Student: The target is ferrous iron transport protein A from a Saprospiraceae bacterium: MSIELNRPYIILTIRDHELAARMVALGICPGTEFRMVRSHKYMSTYIIEVQGRQFALRREELDQIMFQ

The starting antibody Fv, with its heavy chain (HC) and light chain (LC) each numbered sequentially, is: VH: EVKLQQSGAELARPGTSVKLSCKASGYTFTDFEMQWIKQRPGQGLEWIGAVLPLLGSTRFSQKFKGKATLTADKSSSTAYMQLSSLSSEDSAVYFCARHKPKSRDSDEDATDYWGQGTSVTVSA VL: DIVMTQSQKFMSTSIGDRVSITCKASQNIGNEVAWYQQKPGQSPKLLIYSASNRFTGVPDRFIGSESGTDFTLTISNMQSEDLADYFCQQDYGTTAAFGAGTKLELK

Backbone model:
């Protein structure tokens, strides 16, 4: 699905254990809001914002995030 | 085949509690939310809340905060809803239903399979 | 909370007719609407997700559409087995909500 820019979503889970551990270490865990700030589909880079901080994700990393 | 098997009918006294169960089979239990929906006789559907079994996290309609408690047991693939401080207004059929969360690589965001319902009757 | 309004509680129809059931969202929710059918004594069944996608096994006569915050379920050739209650649901917010339902009845 296409993720809308600047719409709040709630992280439900992160399927990849190592990605989940890194995100939890940064304070990003299930139940936190995220929003898509920028999408570069052709370069497979996605910028999300969580609690005022921006994170760059590759396509395969974003694909591991389940949300609501 | 996806199946949600709910526990049997409950008859309870006002002021007591009841715990309903919903056993899931035919899919990976931790990949989906389990939602709970109330329906009073002859009335519409009310969304109560949902639990994500993987982490035990929950979300609730404001009306049901403090009334309903949602849990899940990953080892038995079973979701539970406890209703507290029962009154006649809690007399209803309660459904569990599977909900697929949003993901970038899937368009399917739906409540696609429902349990058979559990009747709860609260009487003096 | 996002409110889904089904203004028609009952609709009278005839076999073979084209019937449209409407649902209005209290704010813009994109296409994040589902439609359910429920017959007496049964669990609800998913018909339409994402406003216009038919769920597996749902007959072609069930058509979902949207215009702004207005969502429509159309039955293009009403059959006797289509007599049921119909509910819309939003799944855009952090909580879900159902419309109050519309009951299809024979004239």
């Amino acid at each position: 699905m296409s993720i809308e820019l600047n719409r709040p979503y709630i992280i439900l889970t992160i399927r990849d254990h190592e990605l989940a551990a890194r995100m939890v270490a940064l304070g990003i865990c299930p139940g936190t809001e995220f929003r898509m700030v920028r999408s570069h589909k052709y370069m497979s880079t996605y910028i999300i914002e969580v609690q005022g901080r921006q994170f760059a994700l590759r396509r395969e990393e974003l694909d591991q995030i389940m949300f609501q | 085949e996806v199946k949600l098997q709910q526990s049997g009918a409950e008859l309870a006294r006002p002021g007591t509690s009841v715990k309903l169960s919903c056993k899931a089979s035919g899919y990976t239990f931790t990949d989906f939310e389990m939602q709970w929906i109330k329906q009073r006789p002859g009335q519409g559907l009310e969304w109560i809340g949902a639990v994500l079994p993987l982490l035990g996290s929950t979300r609730f309609s404001q009306k049901f905060k403090g009334k309903a408690t949602l849990t899940a047991d990953k080892s038995s693939s079973t979701a539970y809803m406890q209703l507290s401080s029962l009154s006649s207004e809690d007399s209803a059929v309660y459904f569990c239903a599977r909900h697929k969360p949003k993901s970038r690589d899937s368009d399917e965001d739906a409540t696609d399979y429902w349990g058979q319902g559990t009747s709860v009757t609260v009487s003096a | 909370d996002i409110v889904m309004t089904q203004s028609q509680k009952f609709m009278s129809t005839s076999i073979g007719d084209r019937v449209s059931i409407t649902c209005k969202a209290s704010q813009n929710i994109g296409n994040e609407v589902a439609w359910y059918q429920q017959k007496p004594g049964q669990s609800p069944k998913l018909l339409i997700y994402s406003a216009s996608n038919r769920f597996t096994g749902v007959p072609d006569r069930f058509i979902g559409s949207e215009s702004g915050t207005d969502f429509t379920l159309t039955i293009s050739n009403m059959q006797s087995e289509d007599l049921a209650d119909y509910f819309c649901q939003q799944d855009y917010g952090t909580t879900a909500a159902f419309g109050a339902g519309t009951k299809l009845e024979l004239k």

Tutor: Every structure and binding effect we discuss is a computed prediction, not a measurement.

Student: In the first round, does S to Y at HC position 103 improve recognition of the target?

Tutor: No, predicted recognition worsens sharply. The serine only grazes target M1, I65 and F67, and the tyrosine variant has no reliable bound structure. The ring may be too large for this spot in CDR-H3.

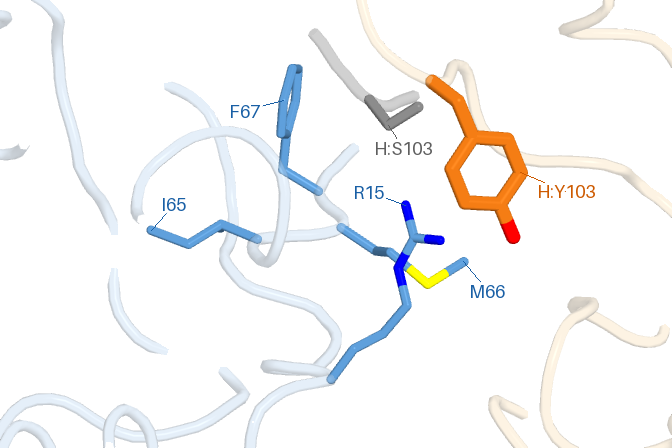
S to Y at HC position 103, overlaid on the earlier pose, with the old side chain gray, the new one orange, and target R15, I65, M66 and F67 blue. Only one of the repeated predictions is pictured each time, with dashes for its possible hydrogen bonds; some don't hold up in repeat predictions, and the text doesn't count them.

Student: Does K to L at HC position 102 favour or disfavour binding?

Tutor: It strongly disfavours predicted binding. The lysine lies against target M1, Y9, F67 and Q68, with a backbone hydrogen bond to F67. Leucine would remove a positive charge near target R7, yet gives no dependable pose. Lysine's reach may matter more than that repulsion.

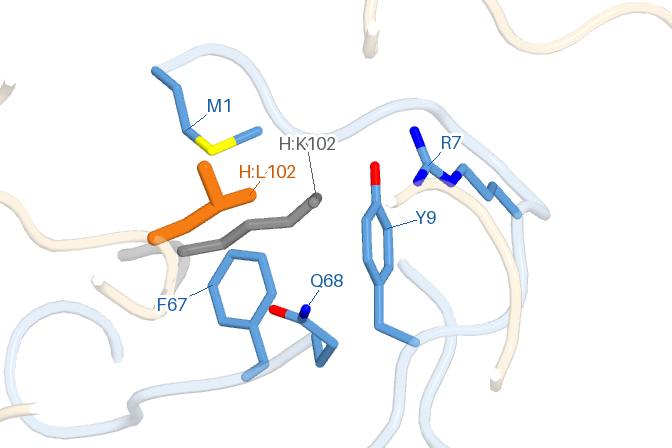
K to L at HC position 102, overlaid on the earlier pose, with target M1, R7, Y9, F67 and Q68.

Student: Is H to T at HC position 99 an upgrade over the parent sequence?

Tutor: No, it's a large predicted downgrade. The histidine only brushes target Q68, so its contacts don't explain why the complex becomes uncertain with threonine.

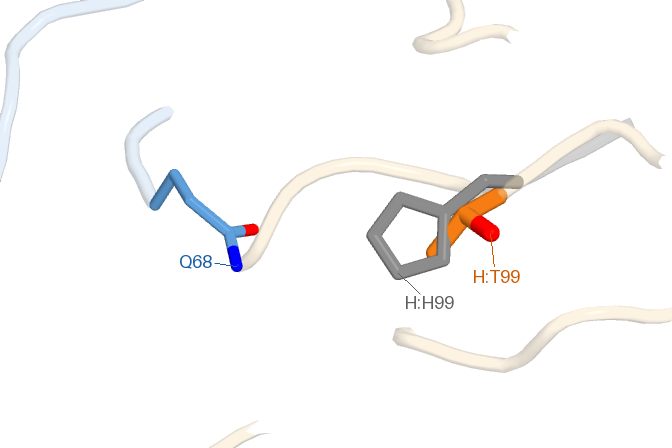
H to T at HC position 99, with target Q68.

Student: Choose one label for R to H at HC position 104: beneficial, detrimental, or neutral.

Tutor: Beneficial, as modelled. Both residues hydrogen-bond backbone to backbone with target M1 and nestle against target I3, Y46, R59 and L62. Histidine trades a salt bridge to target D63 for a hydrogen bond but, being mostly uncharged, probably relieves repulsion from target R59. The gain comes despite LC E32 now sitting near the like-charged target E4. This variant becomes the parent sequence.

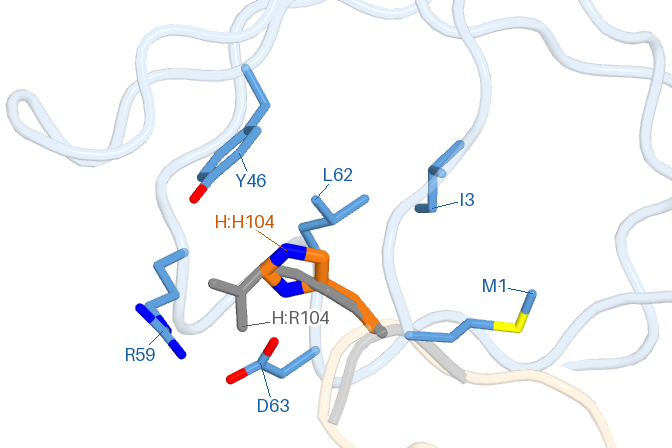
R to H at HC position 104, with target M1, I3, Y46, R59, L62 and D63.

Student: What happens to binding with D to E at HC position 107?

Tutor: It likely stays put. Either acid makes only glancing contact with target M1, so the extra carbon seems to add nothing. The parent sequence keeps aspartate.

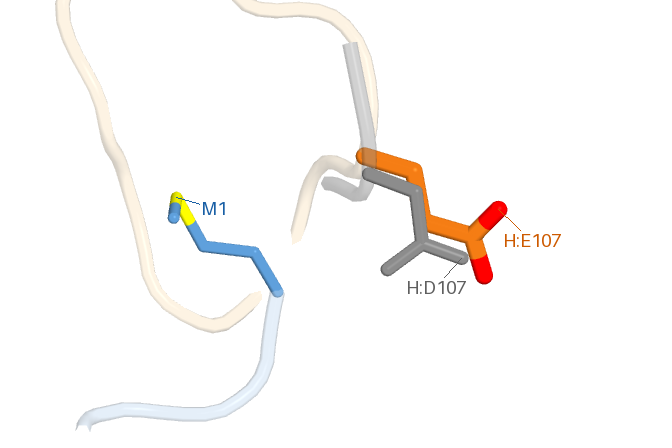
D to E at HC position 107, with target M1.

Student: In which direction does R to M at HC position 59 push binding?

Tutor: Nowhere; predicted binding is about level. This CDR-H2 arginine rests on target Q68, whereas methionine meets target M43. The pose itself differs, so this is more than a local exchange of contacts. The edit isn't kept.

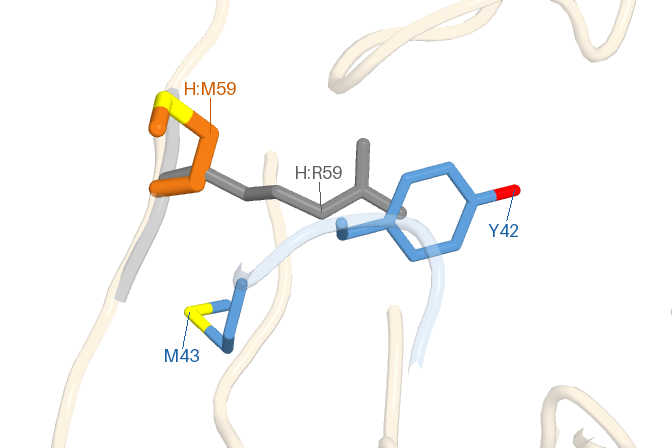
R to M at HC position 59, with the old binder overlaid on the new pose beside target Y42 and M43.

Student: Does D to W at HC position 105 improve recognition?

Tutor: No, modelled recognition is much worse. The aspartate forms a salt bridge with target R15, although it also presses against the like-charged target D63. Tryptophan leaves no trustworthy pose, perhaps through lost charge pairing, added bulk, or both.

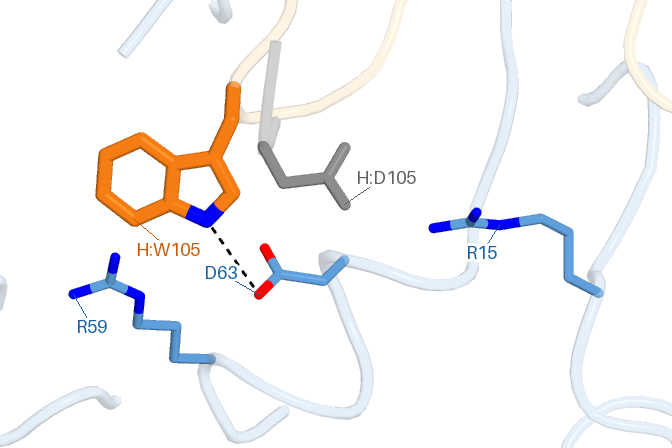
D to W at HC position 105, with target R15, R59 and D63.

Student: Comment on whether Y to Q at LC position 92 favours binding.

Tutor: It heavily disfavours binding in the prediction. This CDR-L3 tyrosine lies along target R7 and hydrogen-bonds to it through the backbone. With glutamine, the binder can't be placed reliably, suggesting that the ring's broad contact matters.

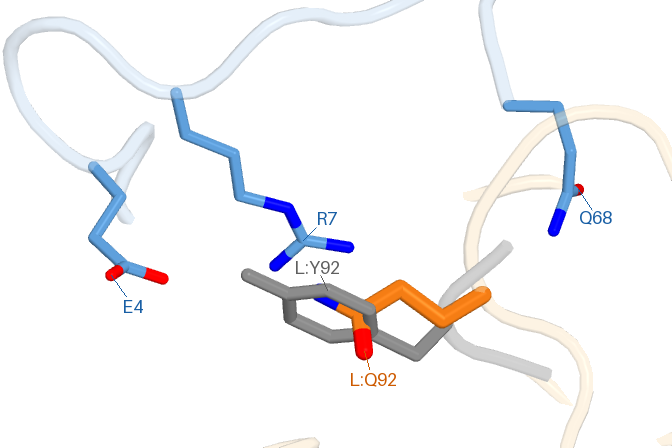
Y to Q at LC position 92, overlaid on the earlier pose, with target E4, R7 and Q68.

Student: Is D to Y at HC position 109 an upgrade?

Tutor: Yes, it's a large predicted upgrade. The aspartate has no consistent target contact, while tyrosine reaches target M1. Aromatic rings pair well with methionine, so it plausibly helps secure the target's N-terminus against CDR-H3. The parent sequence now carries both HC H104 and Y109.

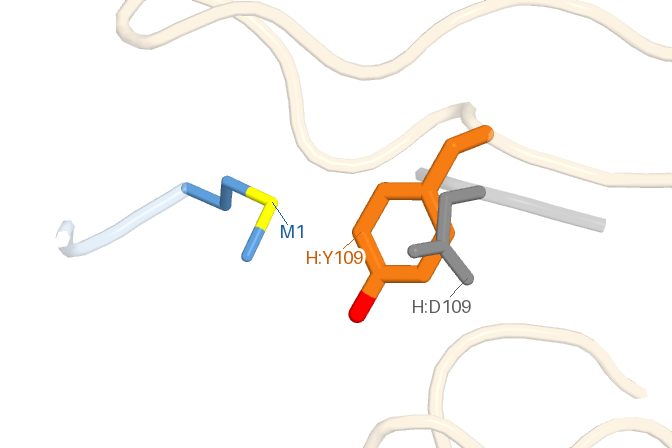
D to Y at HC position 109, with target M1.

Student: Is Y to L at HC position 109 beneficial, detrimental, or neutral?

Tutor: Detrimental, by prediction. Leucine loses the steady contact with target M1. Being hydrophobic apparently isn't enough without the ring's reach or flat face, so tyrosine stays.

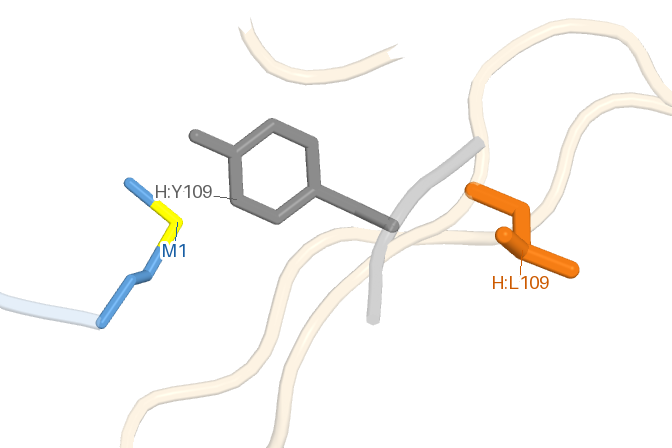
Y to L at HC position 109, with target M1.

Student: What happens to binding with Y to S at LC position 92?

Tutor: It likely goes down. In the current parent sequence, the tyrosine also hydrogen-bonds to target E4. Serine keeps the backbone bond to target R7 and adds another hydrogen bond there, but gives up the E4 bond and the packing against R7. HC E33 also loses its contact with target L12. The new bond seems too little compensation.

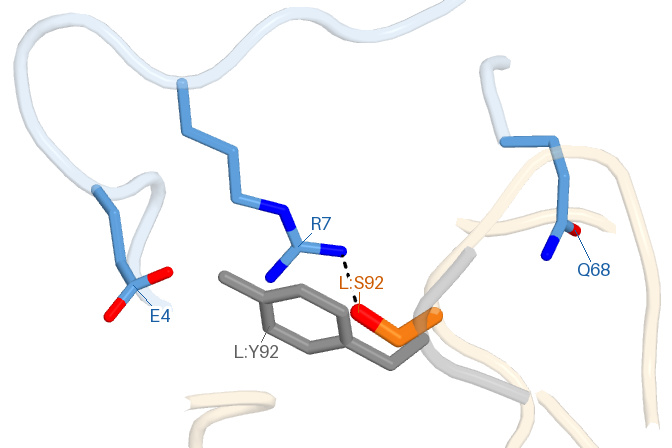
Y to S at LC position 92, with target E4, R7 and Q68.

Student: In which direction does S to D at HC position 103 push binding?

Tutor: Steeply downward, as computed. In this parent sequence, the serine sits against target M66 and shares a backbone hydrogen bond with target M1. Aspartate yields no convincing complex; a larger, charged group may fit this snug site poorly.

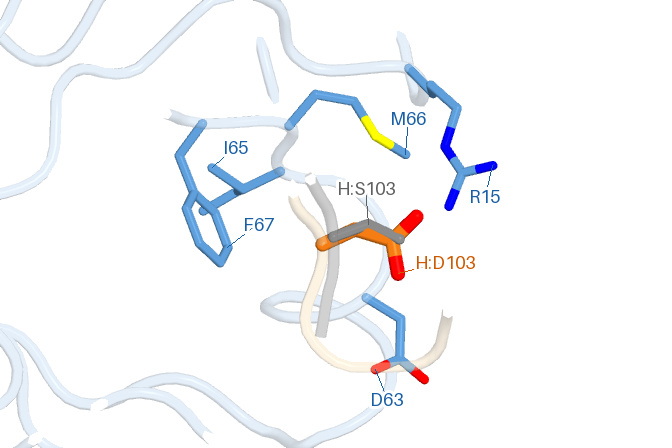
S to D at HC position 103, with target R15, D63, I65, M66 and F67.

Student: Does H to Y at HC position 99 improve recognition?

Tutor: No, predicted recognition worsens greatly. Where histidine hardly reaches target Q68, tyrosine contacts target L12 and Q68 and hydrogen-bonds to the latter. HC L54 also gains contact with target P30. However, HC K102 loses its packing against Q68, and LC T94 comes off target I10. Since threonine also fares badly, histidine may help shape the surrounding loops.

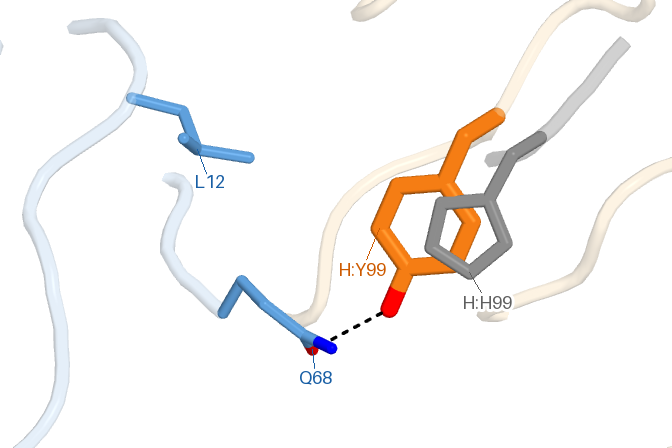
H to Y at HC position 99, with target L12 and Q68.

Student: Does G to S at LC position 93 favour or disfavour binding?

Tutor: It is predicted to do neither. Both residues hydrogen-bond to target Q68 through the backbone, which needs no side chain. Glycine stays.

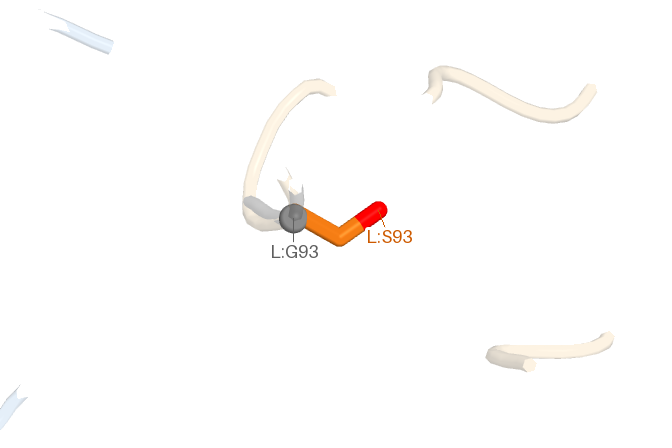
G to S at LC position 93, with no target residue close enough to show.

Student: Is Y to V at LC position 92 an upgrade?

Tutor: No, it's a modelled downgrade. Valine merely skims target R7 and Q68, losing tyrosine's packing and its hydrogen bonds to target E4 and R7. It has no polar tip and is probably too short.

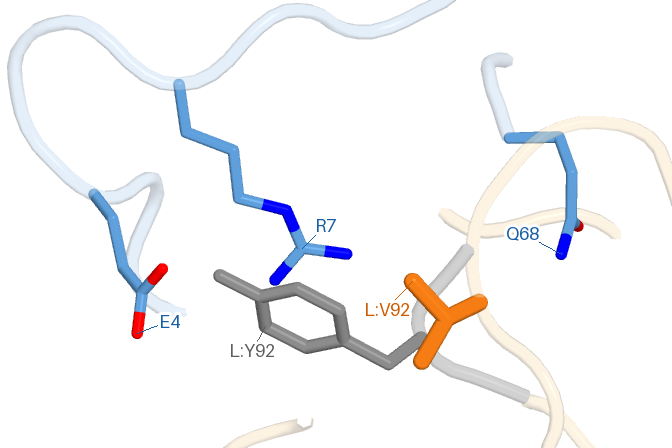
Y to V at LC position 92, with target E4, R7 and Q68.

Student: Choose a label for this round's edit, Y to R at LC position 92.

Tutor: Neutral, in the prediction. Arginine retains the packing and backbone bond with target R7, and replaces the hydrogen bond to target E4 with a salt bridge. Its positive charge beside R7 may cancel that benefit. The parent sequence keeps tyrosine.

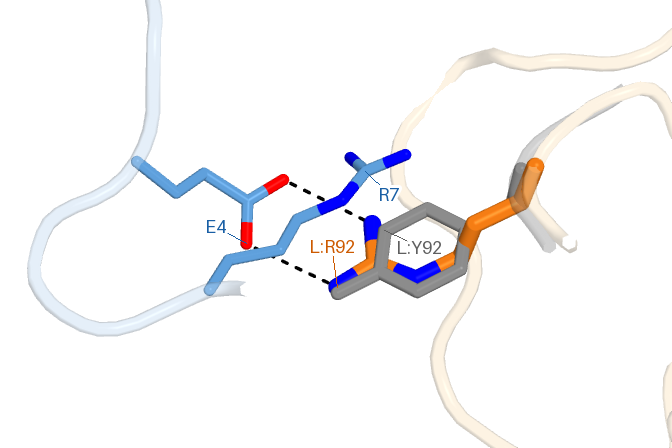
Y to R at LC position 92, with target E4 and R7.

Student: What happens to binding with G to A at LC position 93?

Tutor: It likely stays put. The backbone bond to target Q68 persists and the methyl group finds no new partner, so the edit isn't carried forward.

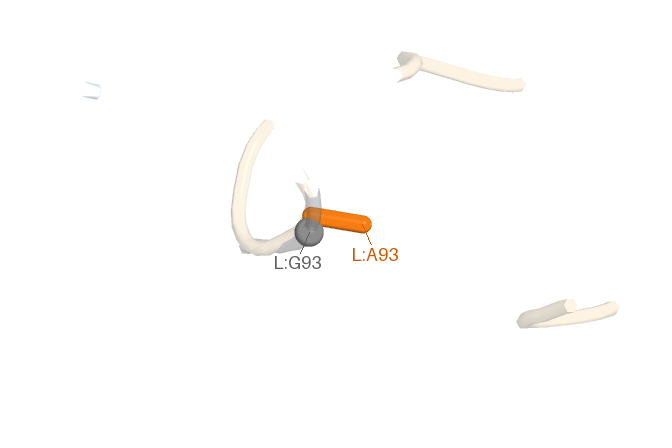
G to A at LC position 93, with no target residue near enough to draw.

Student: In which direction does S to P at HC position 103 push binding?

Tutor: Far downward, by prediction. Serine offers a backbone bond to target M1 and contact with target M66, whereas the proline variant has no credible pose. Proline lacks a backbone NH and restricts loop geometry, and either could matter here.

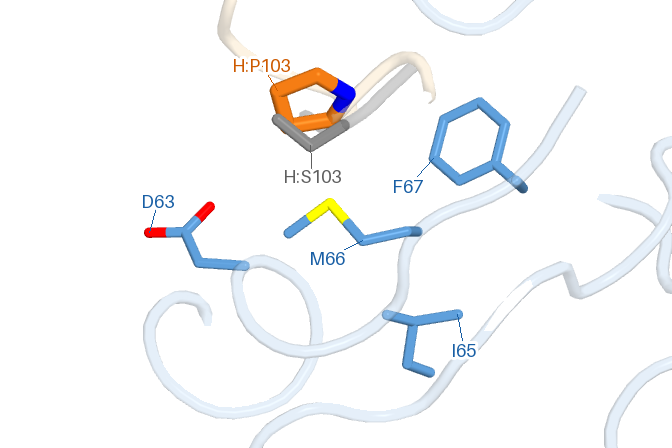
S to P at HC position 103, with target D63, I65, M66 and F67.

Student: Which design is best overall?

Tutor: It combines R to H at HC position 104 with D to Y at HC position 109, and is predicted to bind far better than the start: VH: EVKLQQSGAELARPGTSVKLSCKASGYTFTDFEMQWIKQRPGQGLEWIGAVLPLLGSTRFSQKFKGKATLTADKSSSTAYMQLSSLSSEDSAVYFCARHKPKSHDSDEYATDYWGQGTSVTVSA VL: DIVMTQSQKFMSTSIGDRVSITCKASQNIGNEVAWYQQKPGQSPKLLIYSASNRFTGVPDRFIGSESGTDFTLTISNMQSEDLADYFCQQDYGTTAAFGAGTKLELK

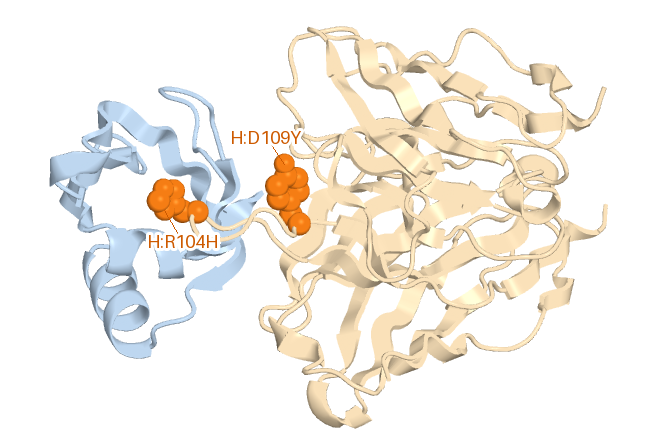
The whole complex, with the target pale blue, the binder pale orange, and HC H104 and Y109 as orange spheres.

Student: What does this target want from a binder?

Tutor: The predictions favour a CDR-H3 that holds target M1 through backbone bonds from HC S103, H104 and S106, with a tyrosine ring alongside at HC position 109. They prefer histidine to arginine at HC position 104, beside target R59. They also favour the long HC K102 against target F67 and Q68, the small HC S103 against target M66, and the acidic HC D105 facing target R15. LC position 92 does best with tyrosine or arginine, which reach target E4 while lying along R7.

HC positions 59 and 107 and LC position 93 tolerate the edits tried, without gain. The predictions argue against bulk, negative charge or proline at HC position 103, shorter side chains at LC position 92, and replacing HC H99, even with a residue that makes more contacts of its own.